Side-chain requirements of a minibinder against a DUF47 domain-containing protein

The site posed the problem of covering a long, largely nonpolar helical surface while accommodating the charged and hydroxyl groups scattered along it. The target was a DUF47 domain-containing protein from Selenomonadales, possibly a single domain of it, and the binder was an 84-residue design with two helices. Nothing was measured in the laboratory: all structures and outcomes were computed.

Target sequence: MTKLLIECTQKIIRVLELLPEISKNQDELLSLTSKVSKLESEGDHIFRSELAYLFAQVKDPIELIKWKDLLEDLEDTLDHCEKMADLLRGVVMKYA

Starting binder: MKKKKKKKKFKEISKESEELFNAAEDFYNTVLKYVFKFIKDEDDDDDDGESWKDKLKEVKKAQKKFQKKNKKRHKKIIKLMKLL

The predicted pose of the binder on its target:
Amino acid sequence: MTKLLIECTQKIIRVLELLPEISKNQDELLSLTSKVSKLESEGDHIFRSELAYLFAQVKDPIELIKWKDLLEDLEDTLDHCEKMADLLRGVVMKYA
Amino acid sequence: MKKKKKKKKFKEISKESEELFNAAEDFYNTVLKYVFKFIKDEDDDDDDGESWKDKLKEVKKAQKKFQKKNKKRHKKIIKLMKLL
């Protein structure tokens, strides 16, 4: 999860670096936004796998809720990355 | 013993989660400001010079803060998982 979030933010920065020359970089810009969306999908899969592991390992329902809350905070952060990728993809489609 | 140790770690991680959420929102907002500047410049011919470097610098600063908070929280989660 942590590595995926860092990669998402780094790819978003790369998109912003290329954005001023949007006509020259259209293919790379679309590729980068697609890679961010793929990373978000991988993160969602990891989140669900980790949650399933915690349901199997944690016996105390109150502790399980605390674990679930911690994992959901990470998923909320991935949601921001997906919204950014969607916004940037729309900008590339409009102005390229 | 383990219960008290877990309770302390959950409390610490909860505080780190709030800080991480705030850093993520800061990053998101700096990206939006950059994008809105780009859209305005493309729609209007009102380019005050190359302010992209300044806005990009703010985005990079916010990302570095987010990355640091994210790594800090992750280390605490790993330590807590060892108590399972």
């Amino acid at each position: 999860m942590t590595k995926l979030l860092i990669e998402c933010t780094q790819k978003i920065i790369r998109v912003l670096e290329l954005l001023p020359e949007i006509s020259k970089n259209q293919d790379e810009l679309l590729s980068l936004t697609s890679k961010v969306s793929k990373l978000e999908s991988e993160g969602d899969h990891i989140f669900r796998s980790e949650l399933a592991y915690l349901f199997a390992q944690v016996k105390d329902p109150i502790e399980l809720i605390k674990w679930k809350d911690l994992l959901e905070d990470l998923e909320d952060t991935l949601d921001h990355c997906e919204k950014m990728a969607d916004l940037l993809r729309g900008v590339v489609m409009k102005y390229a | 013993m383990k219960k008290k140790k877990k309770k302390k770690k959950f409390k610490e991680i909860s505080k780190e989660s709030e800080e991480l959420f705030n850093a993520a929102e800061d990053f998101y907002n700096t990206v939006l400001k950059y994008v809105f500047k780009f859209i305005k410049d493309e729609d209007d011919d009102d380019d005050d010079g190359e302010s992209w470097k300044d806005k990009l610098k703010e985005v990079k600063k916010a990302q570095k803060k987010f990355q640091k908070k994210n790594k800090k929280r992750h280390k605490k989660i790993i330590k807590l998982m060892k108590l399972l």

Each candidate carried mutations in the binder and was compared with the template, the best design up to that point.

1. Y28N was predicted to be neutral. Binder Tyr28, in the first helix, lay against target Met84, and the smaller asparagine kept that contact, suggesting that the ring was dispensable. The template was unchanged.

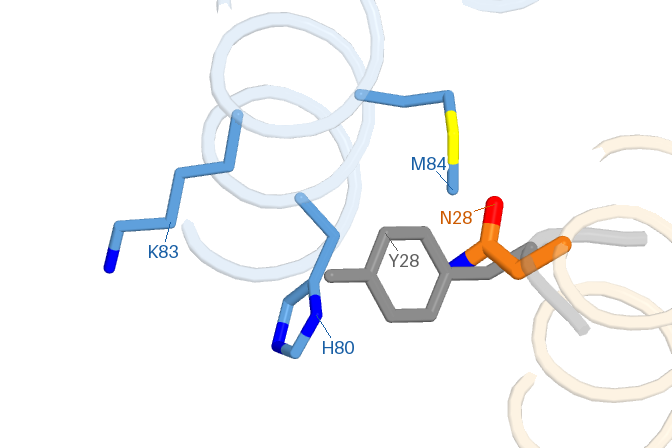
Y28N beside target His80, Lys83 and Met84, with the old side chain in gray, the new one in orange and target residues in blue. Throughout, dashed lines are the polar contacts of just the one model drawn; some don't hold up in repeat predictions, and the text doesn't count them.

2. Y34R was predicted to be strongly deleterious and was dropped. Binder Tyr34, in the first helix, had covered target Leu16 and Leu19 and hydrogen-bonded to the Leu16 backbone. The candidate could not be placed reliably on the target, plausibly because a flexible, charged side chain suited this leucine patch poorly.

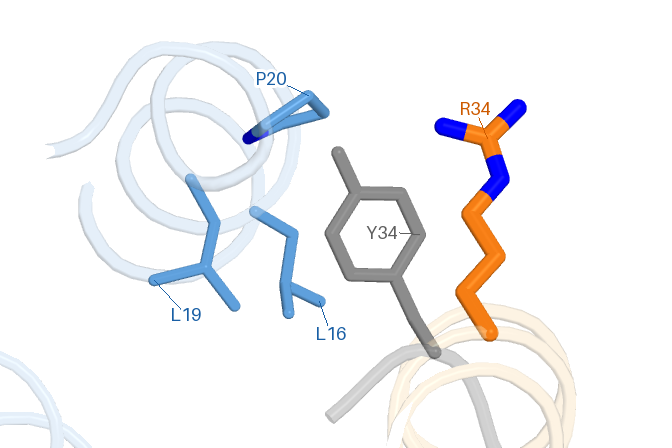
Y34R with target Leu16, Leu19 and Pro20.

3. Y34R+Q63V+R73P was predicted to bind far more weakly, with no dependable binding arrangement, and was discarded. In the binder's second helix, Gln63 had hydrogen-bonded to target Thr9, while Arg73 had paired with target Asp73 and hydrogen-bonded to the backbone of target Leu70. Neither new side chain could make such bonds, and proline tends to disrupt helices. Since Y34R alone was so damaging, the other mutations could not be judged.

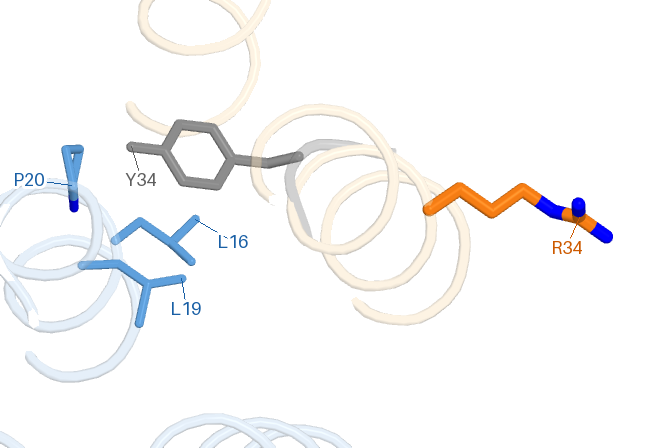
Y34R, overlaid on the earlier design's pose, with target Leu16, Leu19 and Pro20.

4. R73F+L84H was predicted to be deleterious. Binder Phe73 still touched target Leu74 but lacked both polar bonds of the arginine. At the binder's C-terminus, His84 traded the leucine's contact with target Trp67 for a hydrogen bond to target Glu63. Either loss could have been responsible, and the template stayed.

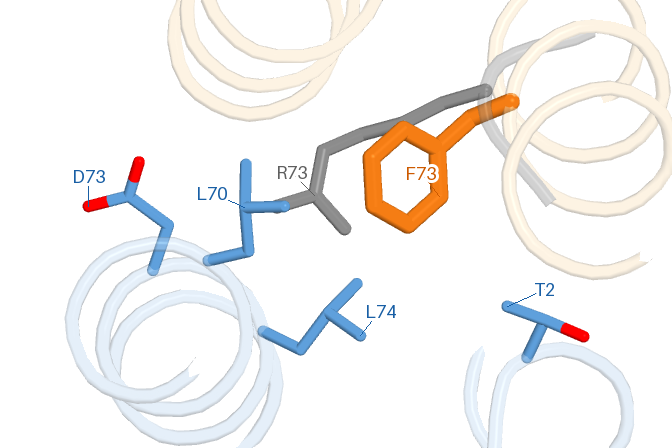
R73F among target Thr2, Leu70, Asp73 and Leu74.

5. For F10I, the prediction was much weaker binding. Binder Phe10, in the first helix, had spanned target Glu63, Lys66, Trp67 and Leu70, whereas isoleucine reached only the first two. The salt bridge from binder Arg73 also disappeared. Hydrophobicity alone evidently did not replace the ring's reach, so phenylalanine was retained.

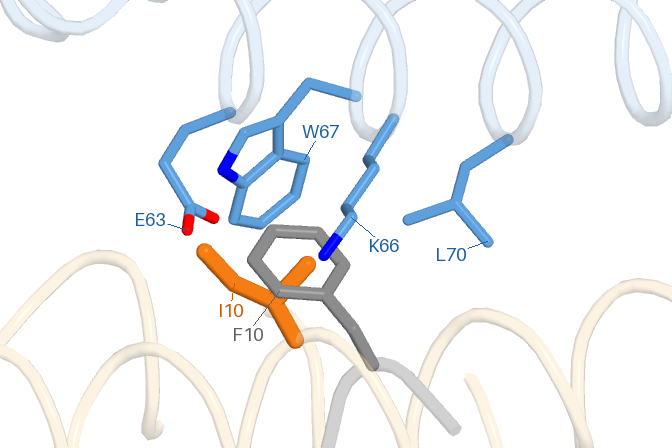
F10I facing target Glu63, Lys66, Trp67 and Leu70.

6. N70A was predicted to be beneficial and gave the new template. Binder Asn70, in the second helix, had rested on target Thr2 and hydrogen-bonded to its backbone, while alanine only grazed that residue. The contacts did not explain the gain, although alanine's preference for helices may have contributed.

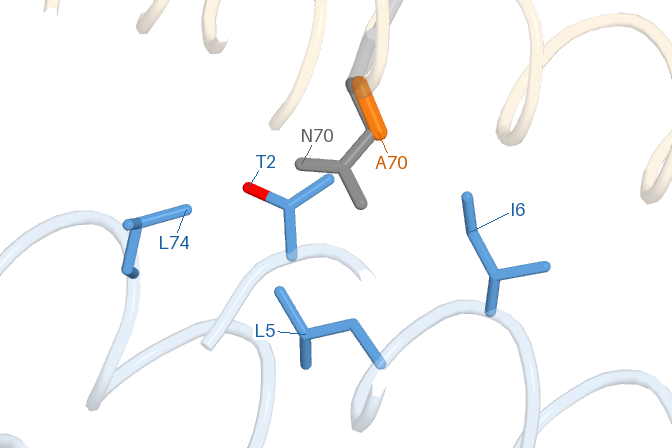
N70A near target Thr2, Leu5, Ile6 and Leu74.

7. V31Y+F38T was predicted to be severely deleterious, leaving no reliable model of the complex. In the binder's first helix, Val31 had fitted against target Leu16 and Met84, and Phe38 against target Leu19, Pro20, Ile22, Val91 and Tyr95. Tyrosine may have crowded the first site, or threonine underfilled the second. Neither was kept.

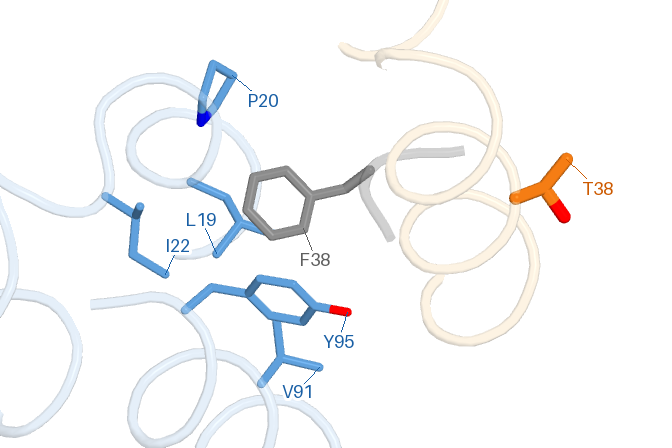
F38T, overlaid on the earlier design's pose, with target Leu19, Pro20, Ile22, Val91 and Tyr95.

8. F10V+Q67H+A70S was predicted to bind far more weakly and was set aside. Binder Val10 kept no consistent hold on the target. Binder His67 preserved the contact with target Ile6 and added a hydrogen bond to target Thr9, while binder Ser70 made only glancing contacts. Given the F10I result, loss of the ring was the likeliest cause.

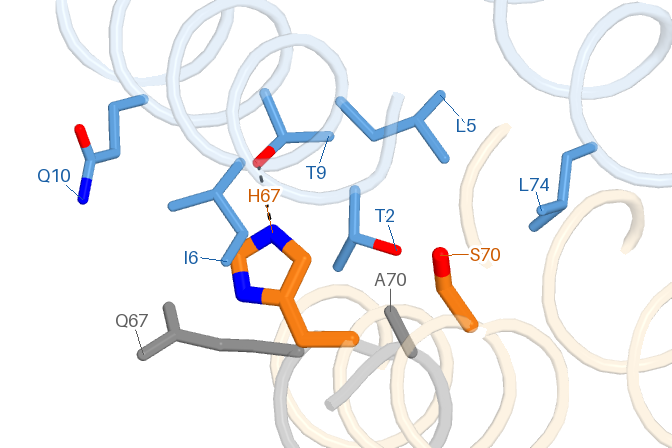
Q67H and A70S with target Thr2, Leu5, Ile6, Thr9, Gln10 and Leu74.

9. A deleterious effect was predicted for E25D+R73T, so the template stood. Binder Asp25 kept the glutamate's hydrogen bond to target His80, but the short, uncharged Thr73 lost steady contact with the target, including the salt bridge to its Asp73. Removal of the arginine was the more probable explanation, though it was not tested alone.

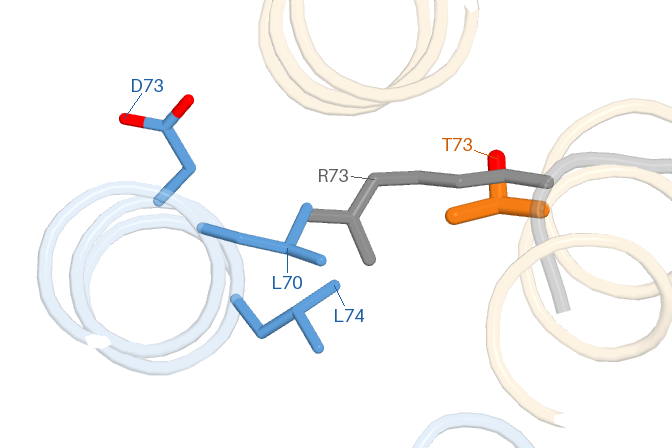
R73T opposite target Leu70, Asp73 and Leu74.

10. S17N+F38M+H74T was predicted to be strongly deleterious and was not adopted. Binder Asn17 and Thr74 preserved hydrogen bonds to target Asp73 and Thr2, respectively. Binder Met38, however, touched only target Pro20, giving up Leu19, Ile22, Val91 and Tyr95, and binder Arg73 lost its salt bridge. The pattern suggested that a flexible chain replaced the broad ring poorly.

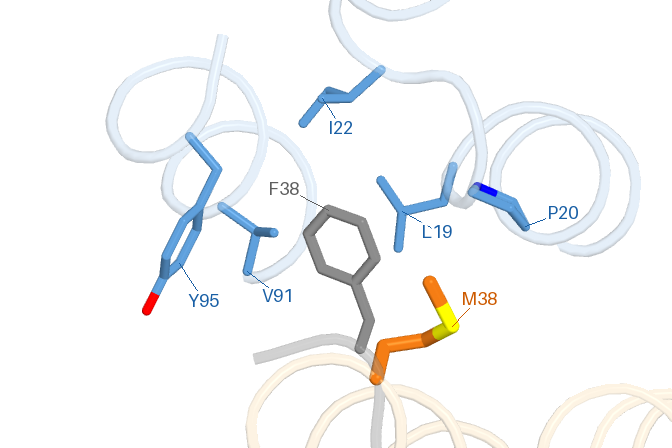
F38M with target Leu19, Pro20, Ile22, Val91 and Tyr95.

11. Much weaker binding was predicted for S17N+V31I+K60I, which could not be positioned with confidence and was dropped. Isoleucine at binder position 60, in the second helix, could not replace the lysine's salt bridge to target Glu17. Binder Ile31 added bulk where valine had met target Leu16 and Met84. S17N had also been in the preceding candidate, so none of the three could be excluded.

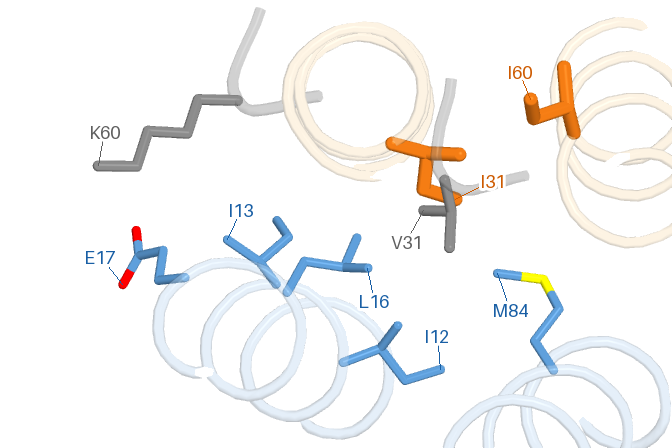
V31I and K60I with target Ile12, Ile13, Leu16, Glu17 and Met84.

12. L20Y+M81K was predicted to bind more tightly and became the template. Binder Leu20, in the first helix, had only brushed target Leu74, whereas tyrosine lay against target Leu5 and Thr77 and hydrogen-bonded to the latter. Binder Lys81, in the second helix, kept the methionine's contact with target Trp67 and added a salt bridge to target Glu50. Both combined packing with a polar bond, perhaps offsetting the hydrogen bonds lost from binder Ser17 and Glu25, but their contributions were not separated.

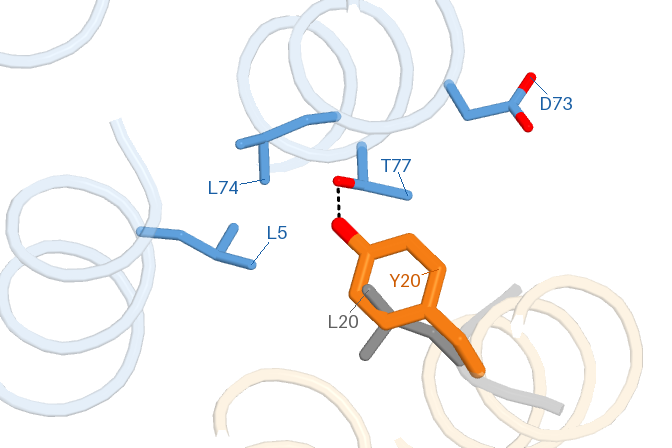
L20Y among target Leu5, Asp73, Leu74 and Thr77.

13. S17T+R73W was predicted to be deleterious and was not retained. Binder Thr17 made closer contact with target Asp73, but binder Trp73 exchanged the arginine's polar bonds for packing on target Leu74. Binder Tyr20 also moved from target Leu5 and Thr77 to Leu74. As with R73F, an aromatic ring seemed a poor substitute opposite a carboxylate.

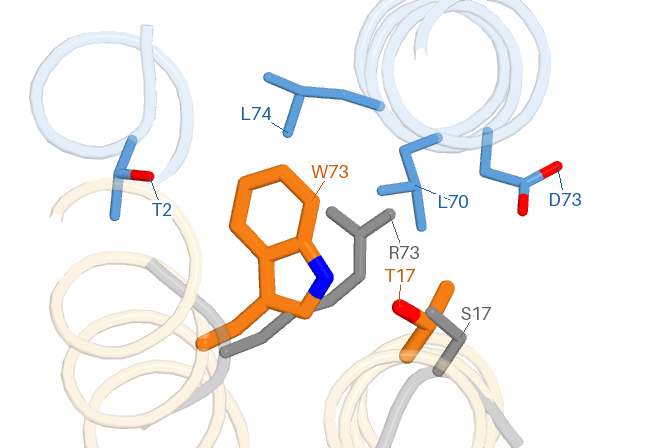
R73W and S17T with target Thr2, Leu70, Asp73 and Leu74.

14. K6R+Y34F+W52L was predicted to be beneficial, and all three mutations entered the template. Binder Arg6 maintained the salt bridge to target Glu63, and binder Lys3 gained one to target Asp60. Binder Phe34 lacked the hydrogen bond to the target Leu16 backbone but covered Leu19 and Pro20 as well as Leu16. Binder Leu52 made far less contact with target Pro20 than tryptophan had. Repacking around that proline may have helped, although no mutation was isolated.

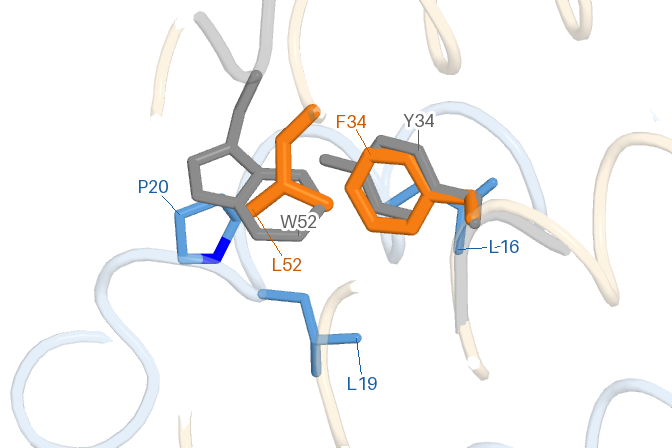
Y34F and W52L beside target Leu16, Leu19 and Pro20.

15. The predicted effect of Y28E was neutral, leaving the template as it was. Binder Tyr28 had by then acquired a hydrogen bond to the target Thr77 backbone. Glutamate bonded to target His80 instead and still touched target Met84. Together with Y28N, this suggested a position tolerant of polar side chains.

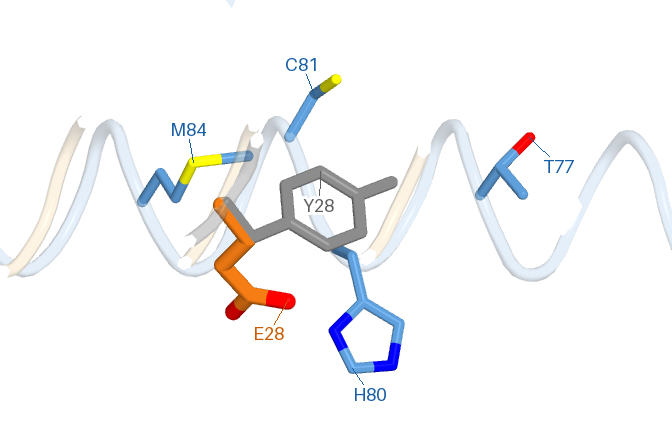
Y28E with target Thr77, His80, Cys81 and Met84.

16. L32D+F34Y was predicted to be neutral and was not carried forward. Binder Asp32 lost most of the leucine's contact with target Met84. Binder Tyr34 regained the hydrogen bond to the target Leu16 backbone but left Leu19 and Pro20. Unless the two effects cancelled, position 32 mattered little and either ring served at 34.

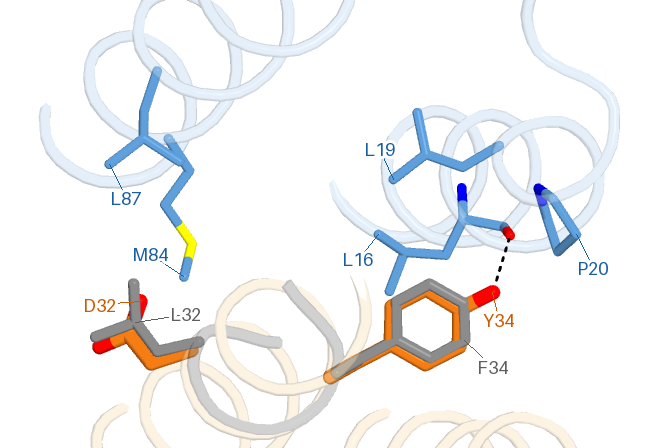
F34Y and L32D with target Leu16, Leu19, Pro20, Met84 and Leu87.

The best design was candidate 14, which carried K6R+L20Y+Y34F+W52L+N70A+M81K. It had a confidently modelled interface and was predicted to bind far more tightly than the starting binder.

Final binder: MKKKKRKKKFKEISKESEEYFNAAEDFYNTVLKFVFKFIKDEDDDDDDGESLKDKLKEVKKAQKKFQKKAKKRHKKIIKLKKLL

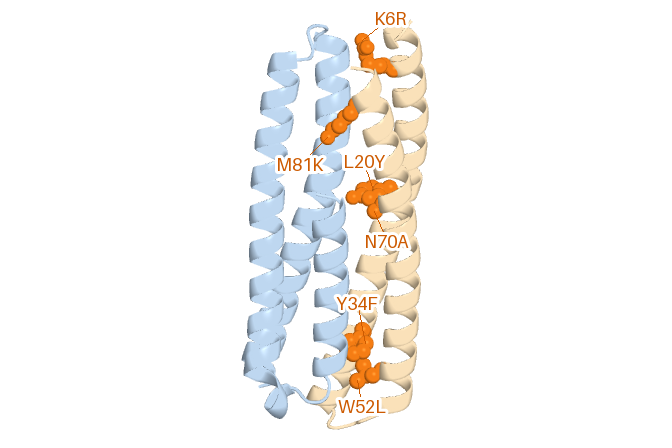
The final complex, with the target in pale blue, the binder in pale orange and side chains differing from the start as orange spheres.

The predictions favored aromatic rings on the target's nonpolar patches: binder Phe10 against target Trp67 and Leu70, Phe or Tyr at binder position 34 against target Leu16, and, on evidence from combined mutations, binder Phe38 against target Leu19, Ile22, Val91 and Tyr95. A small alanine was preferred to asparagine at binder position 70. Combined mutations also supported binder Tyr20 against target Thr77, valine at binder position 31, and positive charges facing the target's acids, with binder Arg73, Lys81 and perhaps Lys60 opposite target Asp73, Glu50 and Glu17. Binder position 28, and probably 32, tolerated polar residues. The predictions argued against smaller aliphatic side chains at binder position 10, arginine at 34 and, less directly, nonaromatic residues at 38, added bulk at 31 and removal of the charge at 73.